Side-chain replacements in a nanobody against a Chryseobacterium STAS domain-containing protein

Target, the STAS domain-containing protein: MIVLNDVELIMPLRSVGLLKDGLFGISQLYFSENYFEATEVIAIKELEKNGDLTIFDLSNDFFSFYNKNHALNPNIAVTDISSVYYAQKYKLTLVSRCKHVGKFASQCDVNICEPIEALKAINANKEQINILEYIMTSIMTN

Starting nanobody: QVQLVETGGGLVQPGGSLRLSCTASGFTVSRKNMTWYRQAPGKQRELVAVITARRNKINYTDSVRGRFTISRDNTKNMVYLQMNSLKPEDTAVYYCNVASRTSWGQGTQVTVSS

A model of the two together, with the target as the first chain:
């Protein structure tokens, strides 16, 4: 399992058949109108129900983690810190394109990689990687 | 134009109660993960309570569990923190925020002193 911080990649990963078998998990704190359209929320609920996507529940230990570590980078929101927390708690790799999240994760001894590296690690084929690279470029250049 | 205004702070004796209010504008509180923080003088800001947009899950830091209650009123677009059995250690400036946001309002001062 890999913790995904770049939650905008959920629908792209689904579209190429890579969002399956519990390969990815996200923090519950990404469930807000900041991150998903209403139709996407319906699809994500189905993915959780089918066991294709893991959603990490809010835990008591997260408060201790946040309160200990948030001062390392005051520009990272609680939502992003929670992704790092779940990666640390479950000894999982975090996937993030955000440099601030990456630096924070490293300071918390969390293994971090870019989305393309994660795709290679889960043995995505070349067509899947090429489609996702194109989509990620389009998101960035919007 | 996200704005959050905290009110309801004051001076109270140990064992007393206060209810903090957070008035939100520019967004709908029911659709966000809403948070309360506090910062005592000379200390780092502490996350105190969260109410989630998904399934209204509520949780607290250990030092306030059982004494504080976070809630929201969607008709008034407000978030509350009911604080009971207050202790001198609860003295701080209290802030309301959206979990995804990194900027802060003025907060409201709570002072617990005999």
């Amino acid at each position: 399992m890999i913790v995904l911080n770049d939650v905008e990649l959920i629908m792209p990963l689904r579209s190429v058949g890579l969002l399956k078998d519990g390969l990815f998990g996200i923090s519950q704190l990404y469930f807000s109108e900041n991150y998903f359209e209403a139709t996407e929320v319906i699809a994500i609920k189905e993915l959780e129900k089918n066991g294709d996507l893991t959603i990490f529940d809010l835990s008591n230990d997260f408060f201790s983690f946040y309160n200990k570590n948030h001062a390392l980078n005051p520009n990272i929101a609680v939502t992003d810190i929670s992704s790092v927390y779940y990666a640390q708690k479950y000894k999982l790799t975090l996937v993030s394109r955000c440099k601030h999240v990456g630096k924070f994760a490293s300071q918390c001894d969390v293994n971090i990689c870019e989305p393309i590296e994660a795709l290679k690690a889960i043995n995505a084929n070349k067509e899947q990687i090429n489609i996702l690279e194109y989509i990620m470029t389009s998101i960035m250049t919007n | 134009q996200v704005q959050l205004v905290e009110t309801g702070g004051g001076l109270v004796q140990p064992g007393g109660s206060l209810r903090l209010s957070c008035t939100a504008s520019g967004f709908t509180v029911s659709r966000k993960n809403m948070t309360w923080y506090r910062q005592a003088p000379g200390k780092q800001r502490e996350l105190v309570a969260v109410i989630t947009a998904r399934r209204n899950k509520i949780n607290y830091t250990d030092s306030v569990r059982g004494r504080f209650t976070i809630s929201r009123d969607n008709t008034k677009n407000m978030v509350y923190l009911q604080m009971n059995s207050l202790k001198p250690e609860d003295t701080a400036v209290y802030y309301c925020n959206v979990a995804s946001r990194t900027s802060w309002g003025q907060g409201t001062q709570v002072t617990v002193s005999s």

Residues were numbered sequentially along each chain, not by an antibody scheme. The site comprised the target's F31 to Y35 loop with nearby Q28 and L29, a stretch around L58 and N60, a helix bearing F63, Y66 and N67, and the segment from N75 to T79. The nanobody met it with all three CDRs and part of its framework. All structures, and all judgments of whether binding rose, fell or held, came from computation and not from measurement.

Round 1 tried N59T in CDR2 of the starting design, the first running best. Binder N59 lay against target L58 and F63 and hydrogen-bonded to target N60. After N59T, the predicted affinity was lower. Threonine kept both hydrophobic neighbors but lost the bond, and its branched shape may have suited this spot poorly. The replacement was dropped.

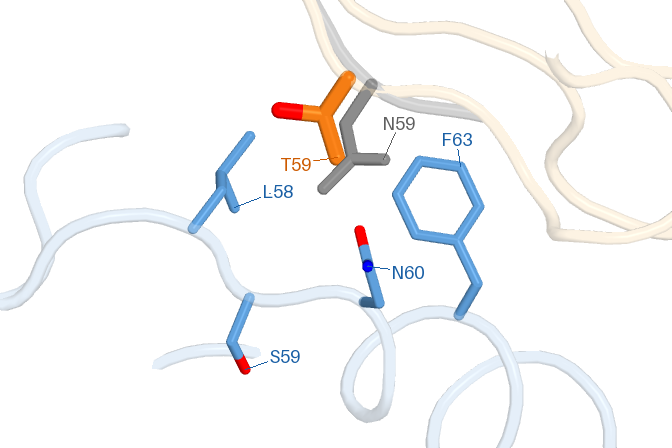
N59T beside target L58, S59, N60 and F63, with the old side chain in gray, the new one in orange and target residues in blue. Each close-up shows one of several predicted models, with close polar atoms joined by dashes; the description keeps to bonds found in a majority of the models.

Round 2 tried A99W in CDR3, where the alanine shared a backbone hydrogen bond with target V78. Under A99W, the computed affinity moved downward. Tryptophan reached target L29, L58, F62 and V78, but the backbone bond disappeared, as did the contacts of binder R31 with target E33. The large ring probably shifted the binder, despite a few new polar contacts elsewhere. Alanine stayed.

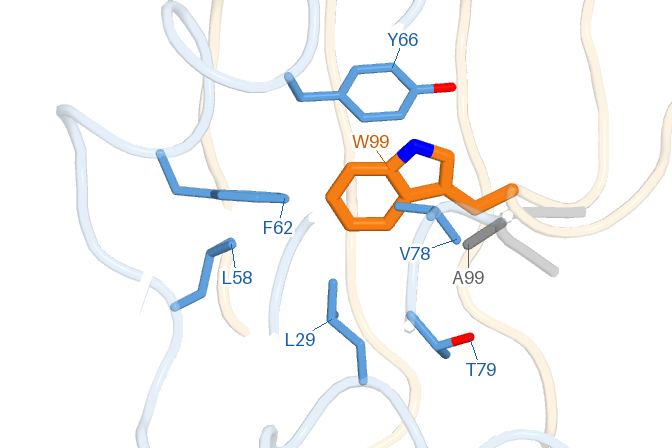
A99W among target L29, L58, F62, Y66, V78 and T79.

Round 3 combined T28L+A53R. Binder T28 in CDR1 only grazed target E33, and A53 in CDR2 rested on target S32. With these replacements, the binder was predicted to bind less strongly. Leucine found no lasting partner, arginine leaned on target F31 without forming a salt bridge, and binder Y37 lost target V78. The cost could not be assigned to either replacement, and neither was kept.

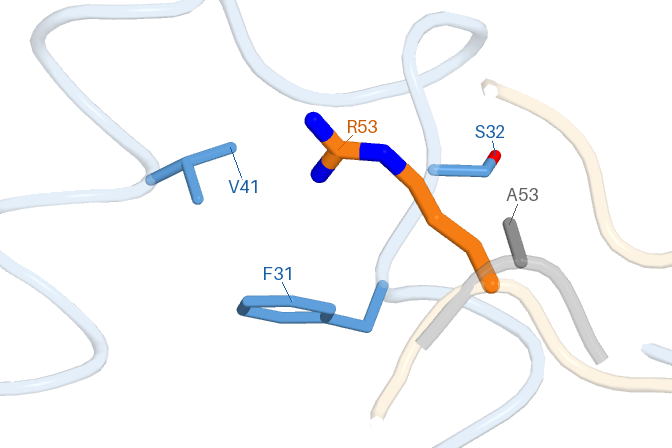
A53R near target F31, S32 and V41.

Round 4 combined N59D+A99R, replacing the binder asparagine that touched target L58, N60 and F63 and the alanine bonded to target V78. This variant's predicted affinity was far lower than that of the running best. The complex could not be modelled with confidence, so no new contacts could be read. Placing two charges near hydrophobic surface was a plausible cause, though their effects were not separated. Both were discarded.

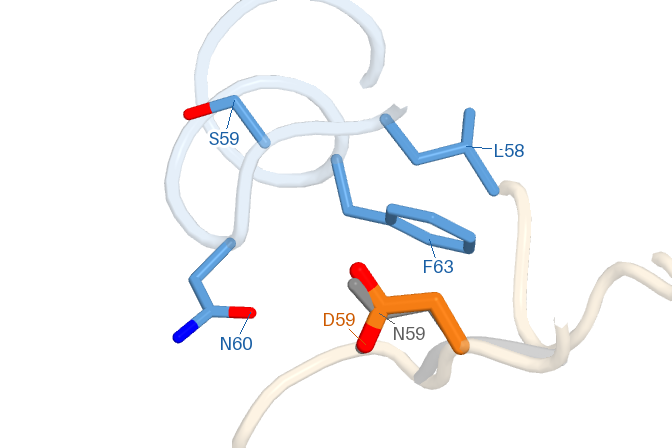
N59D with target L58, S59, N60 and F63.

Round 5 tried R54L in CDR2. The arginine lay along target F31 and I55 and formed a salt bridge with target E48. The computed affinity of the R54L variant came out ahead. Leucine gave up the salt bridge but touched target Q28, F31, K45 and I55. Binder T52 gained a hydrogen bond to target Q28, and binder N59 gained one to the backbone of target L58. A compact hydrophobic group probably suited this patch better than a positive charge close to the target's lysine. This became the running best.

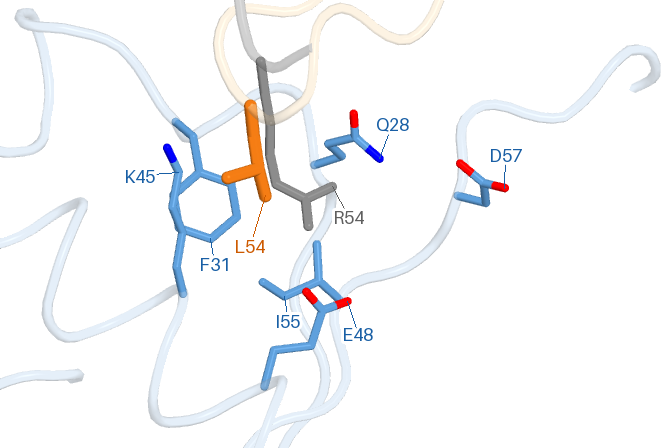
R54L among target Q28, F31, K45, E48, I55 and D57.

Round 6 returned to N59T, now with R54L in place. Binder N59 touched target L58, N60 and F63, with hydrogen bonds to N60 and the L58 backbone. After N59T, the predicted affinity was much lower. Threonine kept contact with only target N60 and F63 and made neither bond, although binder R55 gained a salt bridge to target D57. The branched side chain again seemed a poor fit, and asparagine stayed.

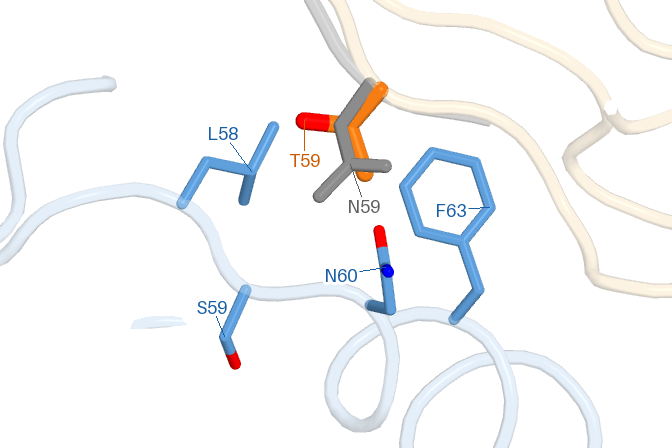
N59T on the R54L background, beside target L58, S59, N60 and F63.

Round 7 tried S100T in CDR3. The serine touched target N34 and Y35 and hydrogen-bonded to N34. Under S100T, the modelled affinity moved upward. Threonine kept both neighbors without the bond, and binder L54 lost touch with target I55. The contacts did not explain the gain, though the extra methyl may have fitted the surface more closely or steadied the loop. The running best became R54L+S100T.

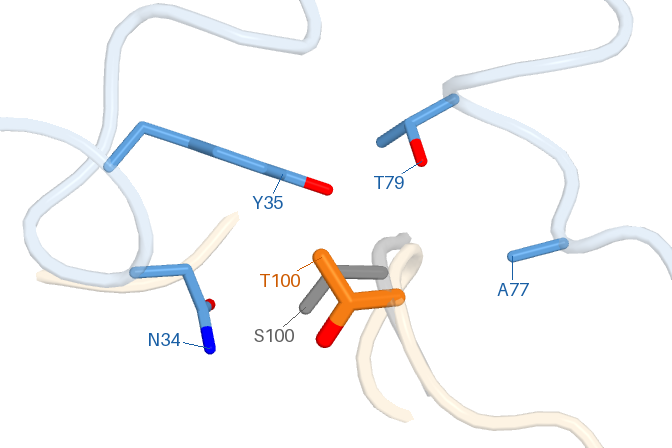
S100T near target N34, Y35, A77 and T79.

Round 8 tried N59H, in place of the binder asparagine with its two bonds to target L58 and N60 and its contact with F63. Edited this way, the binder was expected to bind far less strongly. Histidine touched target L58 and F63 but lost N60 and both bonds. Although it can form hydrogen bonds, its rigid ring was probably too bulky to sit as the amide had. It was not kept.

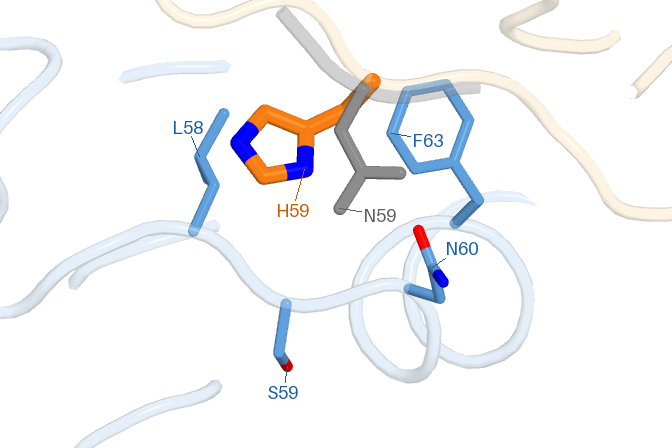
N59H beside target L58, S59, N60 and F63.

Round 9 combined K32N+N33T in CDR1. Binder K32 touched target E33 and N34, hydrogen-bonding to the latter, while binder N33 rested on target L29 and bonded to its backbone. Relative to the running best, this variant had a far higher predicted affinity. The new N32 touched target S32 and bonded to both the side chain and backbone of target E33. The new T33 kept the hold on target L29 and added bonds to the backbone of target F31, one from its own backbone. Binder T28 also gained a backbone bond to target E33, and binder T52 and A53 settled against target Q28 and F31. Short polar side chains probably let the two loops pair closely, though neither replacement could be credited alone. Both joined the running best.

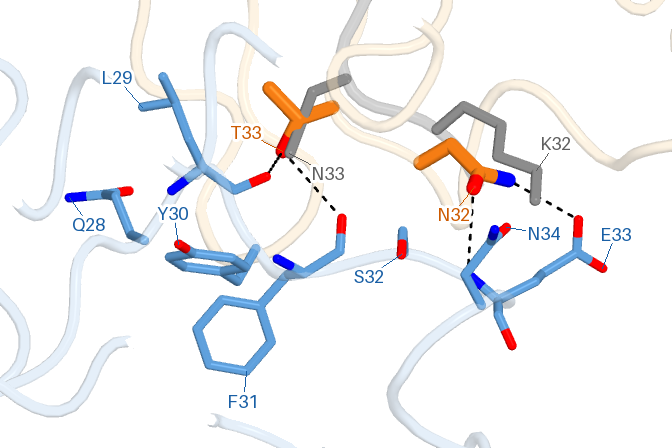
K32N+N33T along the target stretch from Q28 to N34, including L29, F31, S32 and E33.

Round 10 tried T35W at the end of CDR1, where the threonine just brushed target V78. The computed affinity of the T35W variant came out far behind. Tryptophan reached target L29, F62, F63 and V78, but binder T33 lost its contact with target L29 and its side-chain bonds to the L29 and F31 backbones. As in round 2, a large ring appeared to gain hydrophobic contact by displacing CDR1. Threonine stayed.

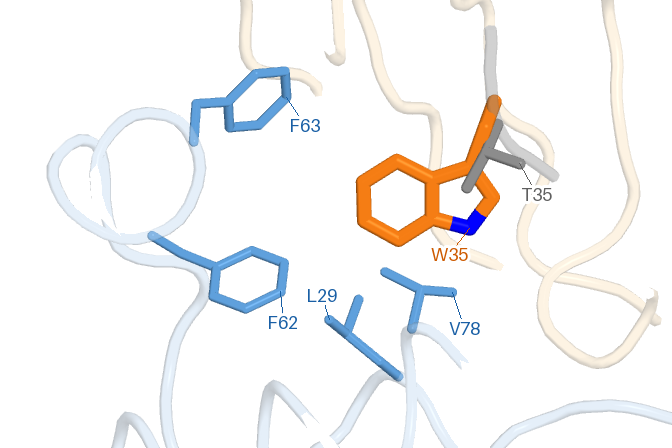
T35W among target L29, F62, F63 and V78.

Round 11 tried R101S in CDR3, where the arginine had only marginal contact with target A77. After R101S, the predicted affinity was about the same. Serine was equally remote from the target, suggesting that neither length nor charge mattered much here. The running best was unchanged.

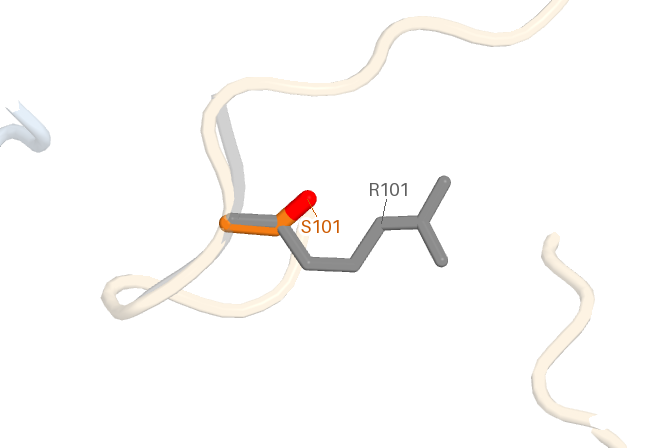
R101S, with no target residue close enough to be drawn.

Round 12 tried N59G, removing the binder side chain that bonded to target L58 and N60 and lay on F63. Under N59G, the modelled affinity hardly moved. Glycine only skimmed target L58 and F63. Binder R65 came to touch target N60, while binder K57 lost its salt bridge to target D57. The asparagine's bonds were therefore apparently dispensable, and an ill-fitting side chain seemed to cost more than none at all. With no gain, asparagine was retained.

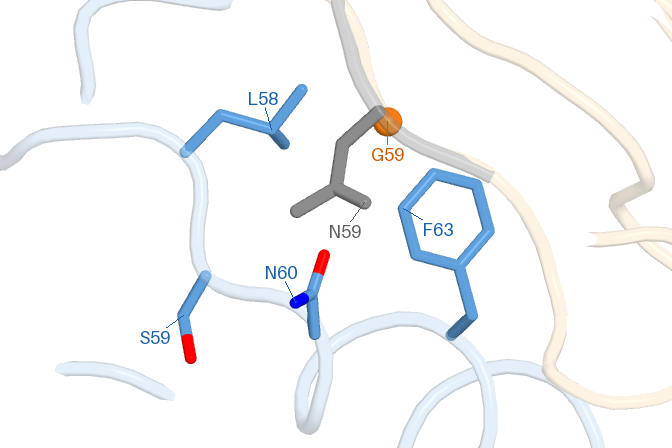
N59G beside target L58, S59, N60 and F63.

Round 13 tried N59I at the same binder position, between target L58, N60 and F63. With isoleucine there, the binder was predicted to bind less strongly. It touched target L58 and F63, while binder D62 and R65 took up hydrogen bonds to target N60 and binder E46 lost target N67. Like threonine, isoleucine branches next to the backbone, which again pointed to shape as the likely problem. It was dropped.

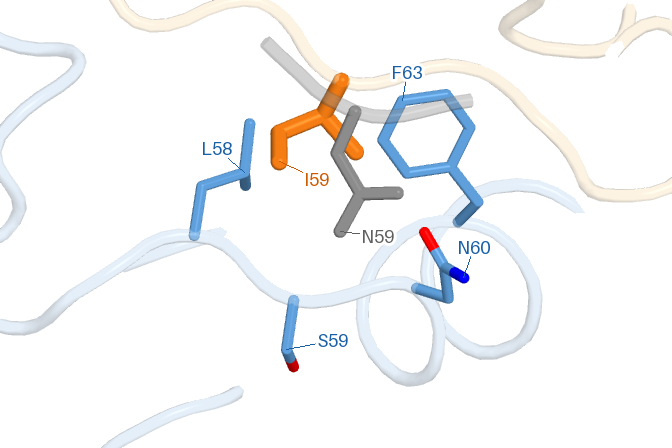
N59I beside target L58, S59, N60 and F63.

Round 14 combined T28S+A99G. The backbone of binder T28 bonded to target E33, and binder A99 by now sat only loosely against target L29, A77, V78 and T79. Compared with the running best, this variant had a lower predicted affinity. Glycine made a backbone bond to target T79, but serine scarcely reached target E33, and binder T33 lost a bond to the backbone of target F31. A loosened CDR1 may have been responsible, through either replacement or both. Neither was kept.

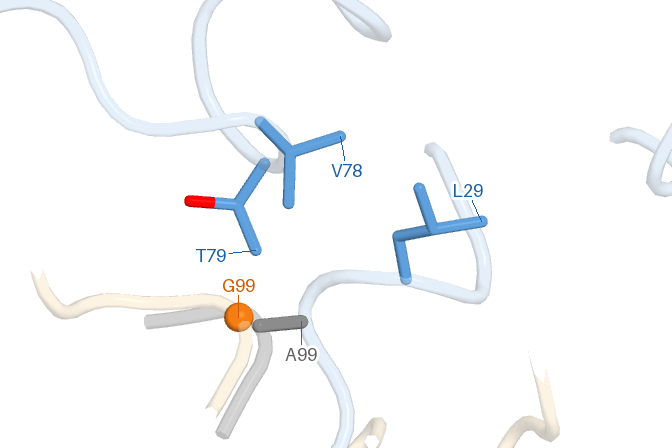
A99G near target L29, V78 and T79.

Round 15 tried N32F. Binder N32 touched target S32 and bonded twice to target E33. The computed affinity of the N32F variant came out behind. Phenylalanine lay across target S32, E33 and N34 but could not replace those bonds, and the backbone bonds from binder T28 to target E33 and from binder T33 to target F31 also vanished. This polar loop seemed to favor a small hydrogen-bonding partner over broad coverage. Asparagine stayed.

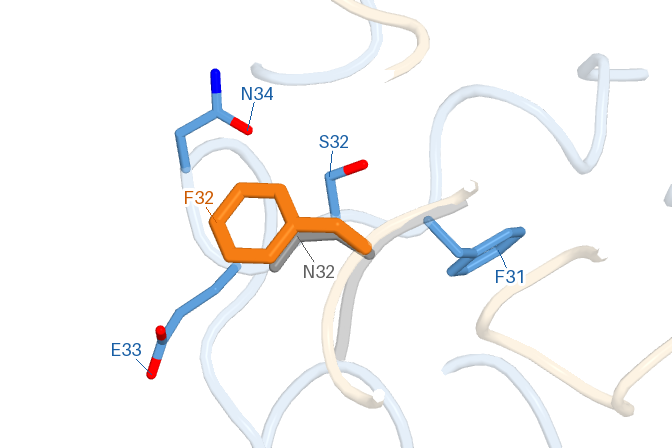
N32F against target F31, S32, E33 and N34.

Round 16 tried A99P, replacing the binder alanine that lightly touched target L29, A77, V78 and T79. After A99P, the predicted affinity was lower. Proline pressed on target V78 and T79, but binder T33 lost its bond to target L29, K57 its salt bridge to target D57, and T102 its contact with target I76. The constrained ring probably altered how the binder sat, and it was not kept.

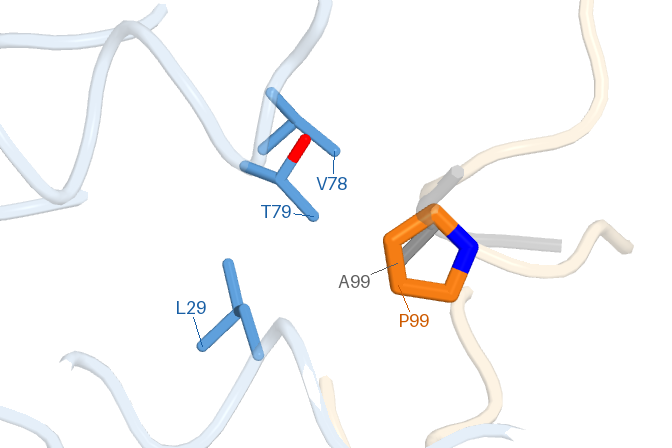
A99P near target L29, V78 and T79.

Round 17 tried T102H in CDR3, where the threonine lay on target N75, I76 and A77. Under T102H, the modelled affinity stayed about level. Histidine kept all three contacts, added target P74 and bonded to its backbone. The additions brought no clear benefit, perhaps because this edge of the interface was exposed to water. Threonine was retained.

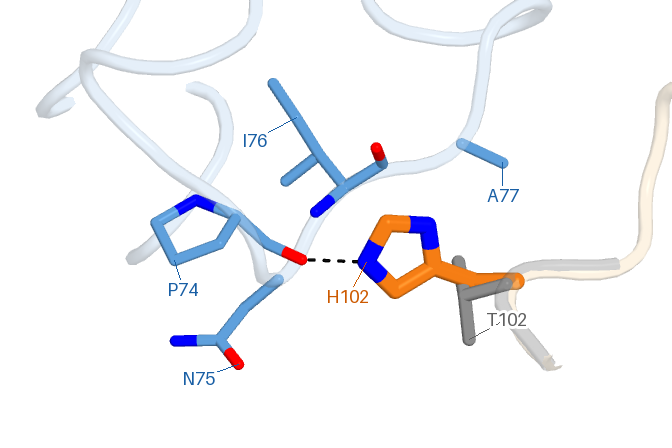
T102H along target P74, N75, I76 and A77.

The best design overall was the one from round 9, K32N+N33T+R54L+S100T. Its complex was modelled with confidence, and its predicted affinity was far above that of the start.

Final nanobody: QVQLVETGGGLVQPGGSLRLSCTASGFTVSRNTMTWYRQAPGKQRELVAVITALRNKINYTDSVRGRFTISRDNTKNMVYLQMNSLKPEDTAVYYCNVATRTSWGQGTQVTVSS

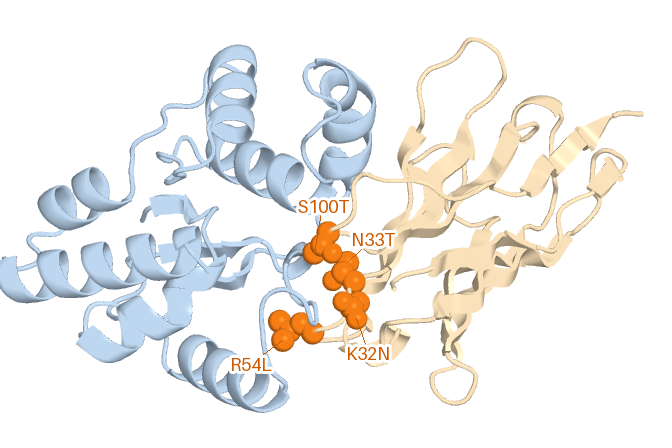
The whole final complex, with the target in pale blue, the binder in pale orange and the side chains that differ from the start as orange spheres.

Against this target, the predictions favored close pairing of CDR1 with target L29 to E33, using short polar side chains at binder positions 32 and 33, asparagine and threonine together. They favored leucine over arginine at binder 54, against target F31, K45 and I55, and threonine over serine at binder 100, beside target Y35. Binder 59 did best with asparagine or glycine, and no variant that replaced the alanine at binder 99 matched it. Binder 101 and 102 each tolerated the one replacement tried. Binder Y37, L47, V50 and T61 covered the hydrophobic face of target L58, F62, F63 and Y66, and binder R55 and K57 formed salt bridges with target E48 and D57, though none of these six was varied.

The predictions disfavored branched or ring side chains at binder 59, phenylalanine at 32, tryptophan at 35 or 99, proline at 99, and the paired charges at 59 and 99. Added hydrophobic contact did not pay when it came with the loss of CDR1's hydrogen bonds to the target backbone.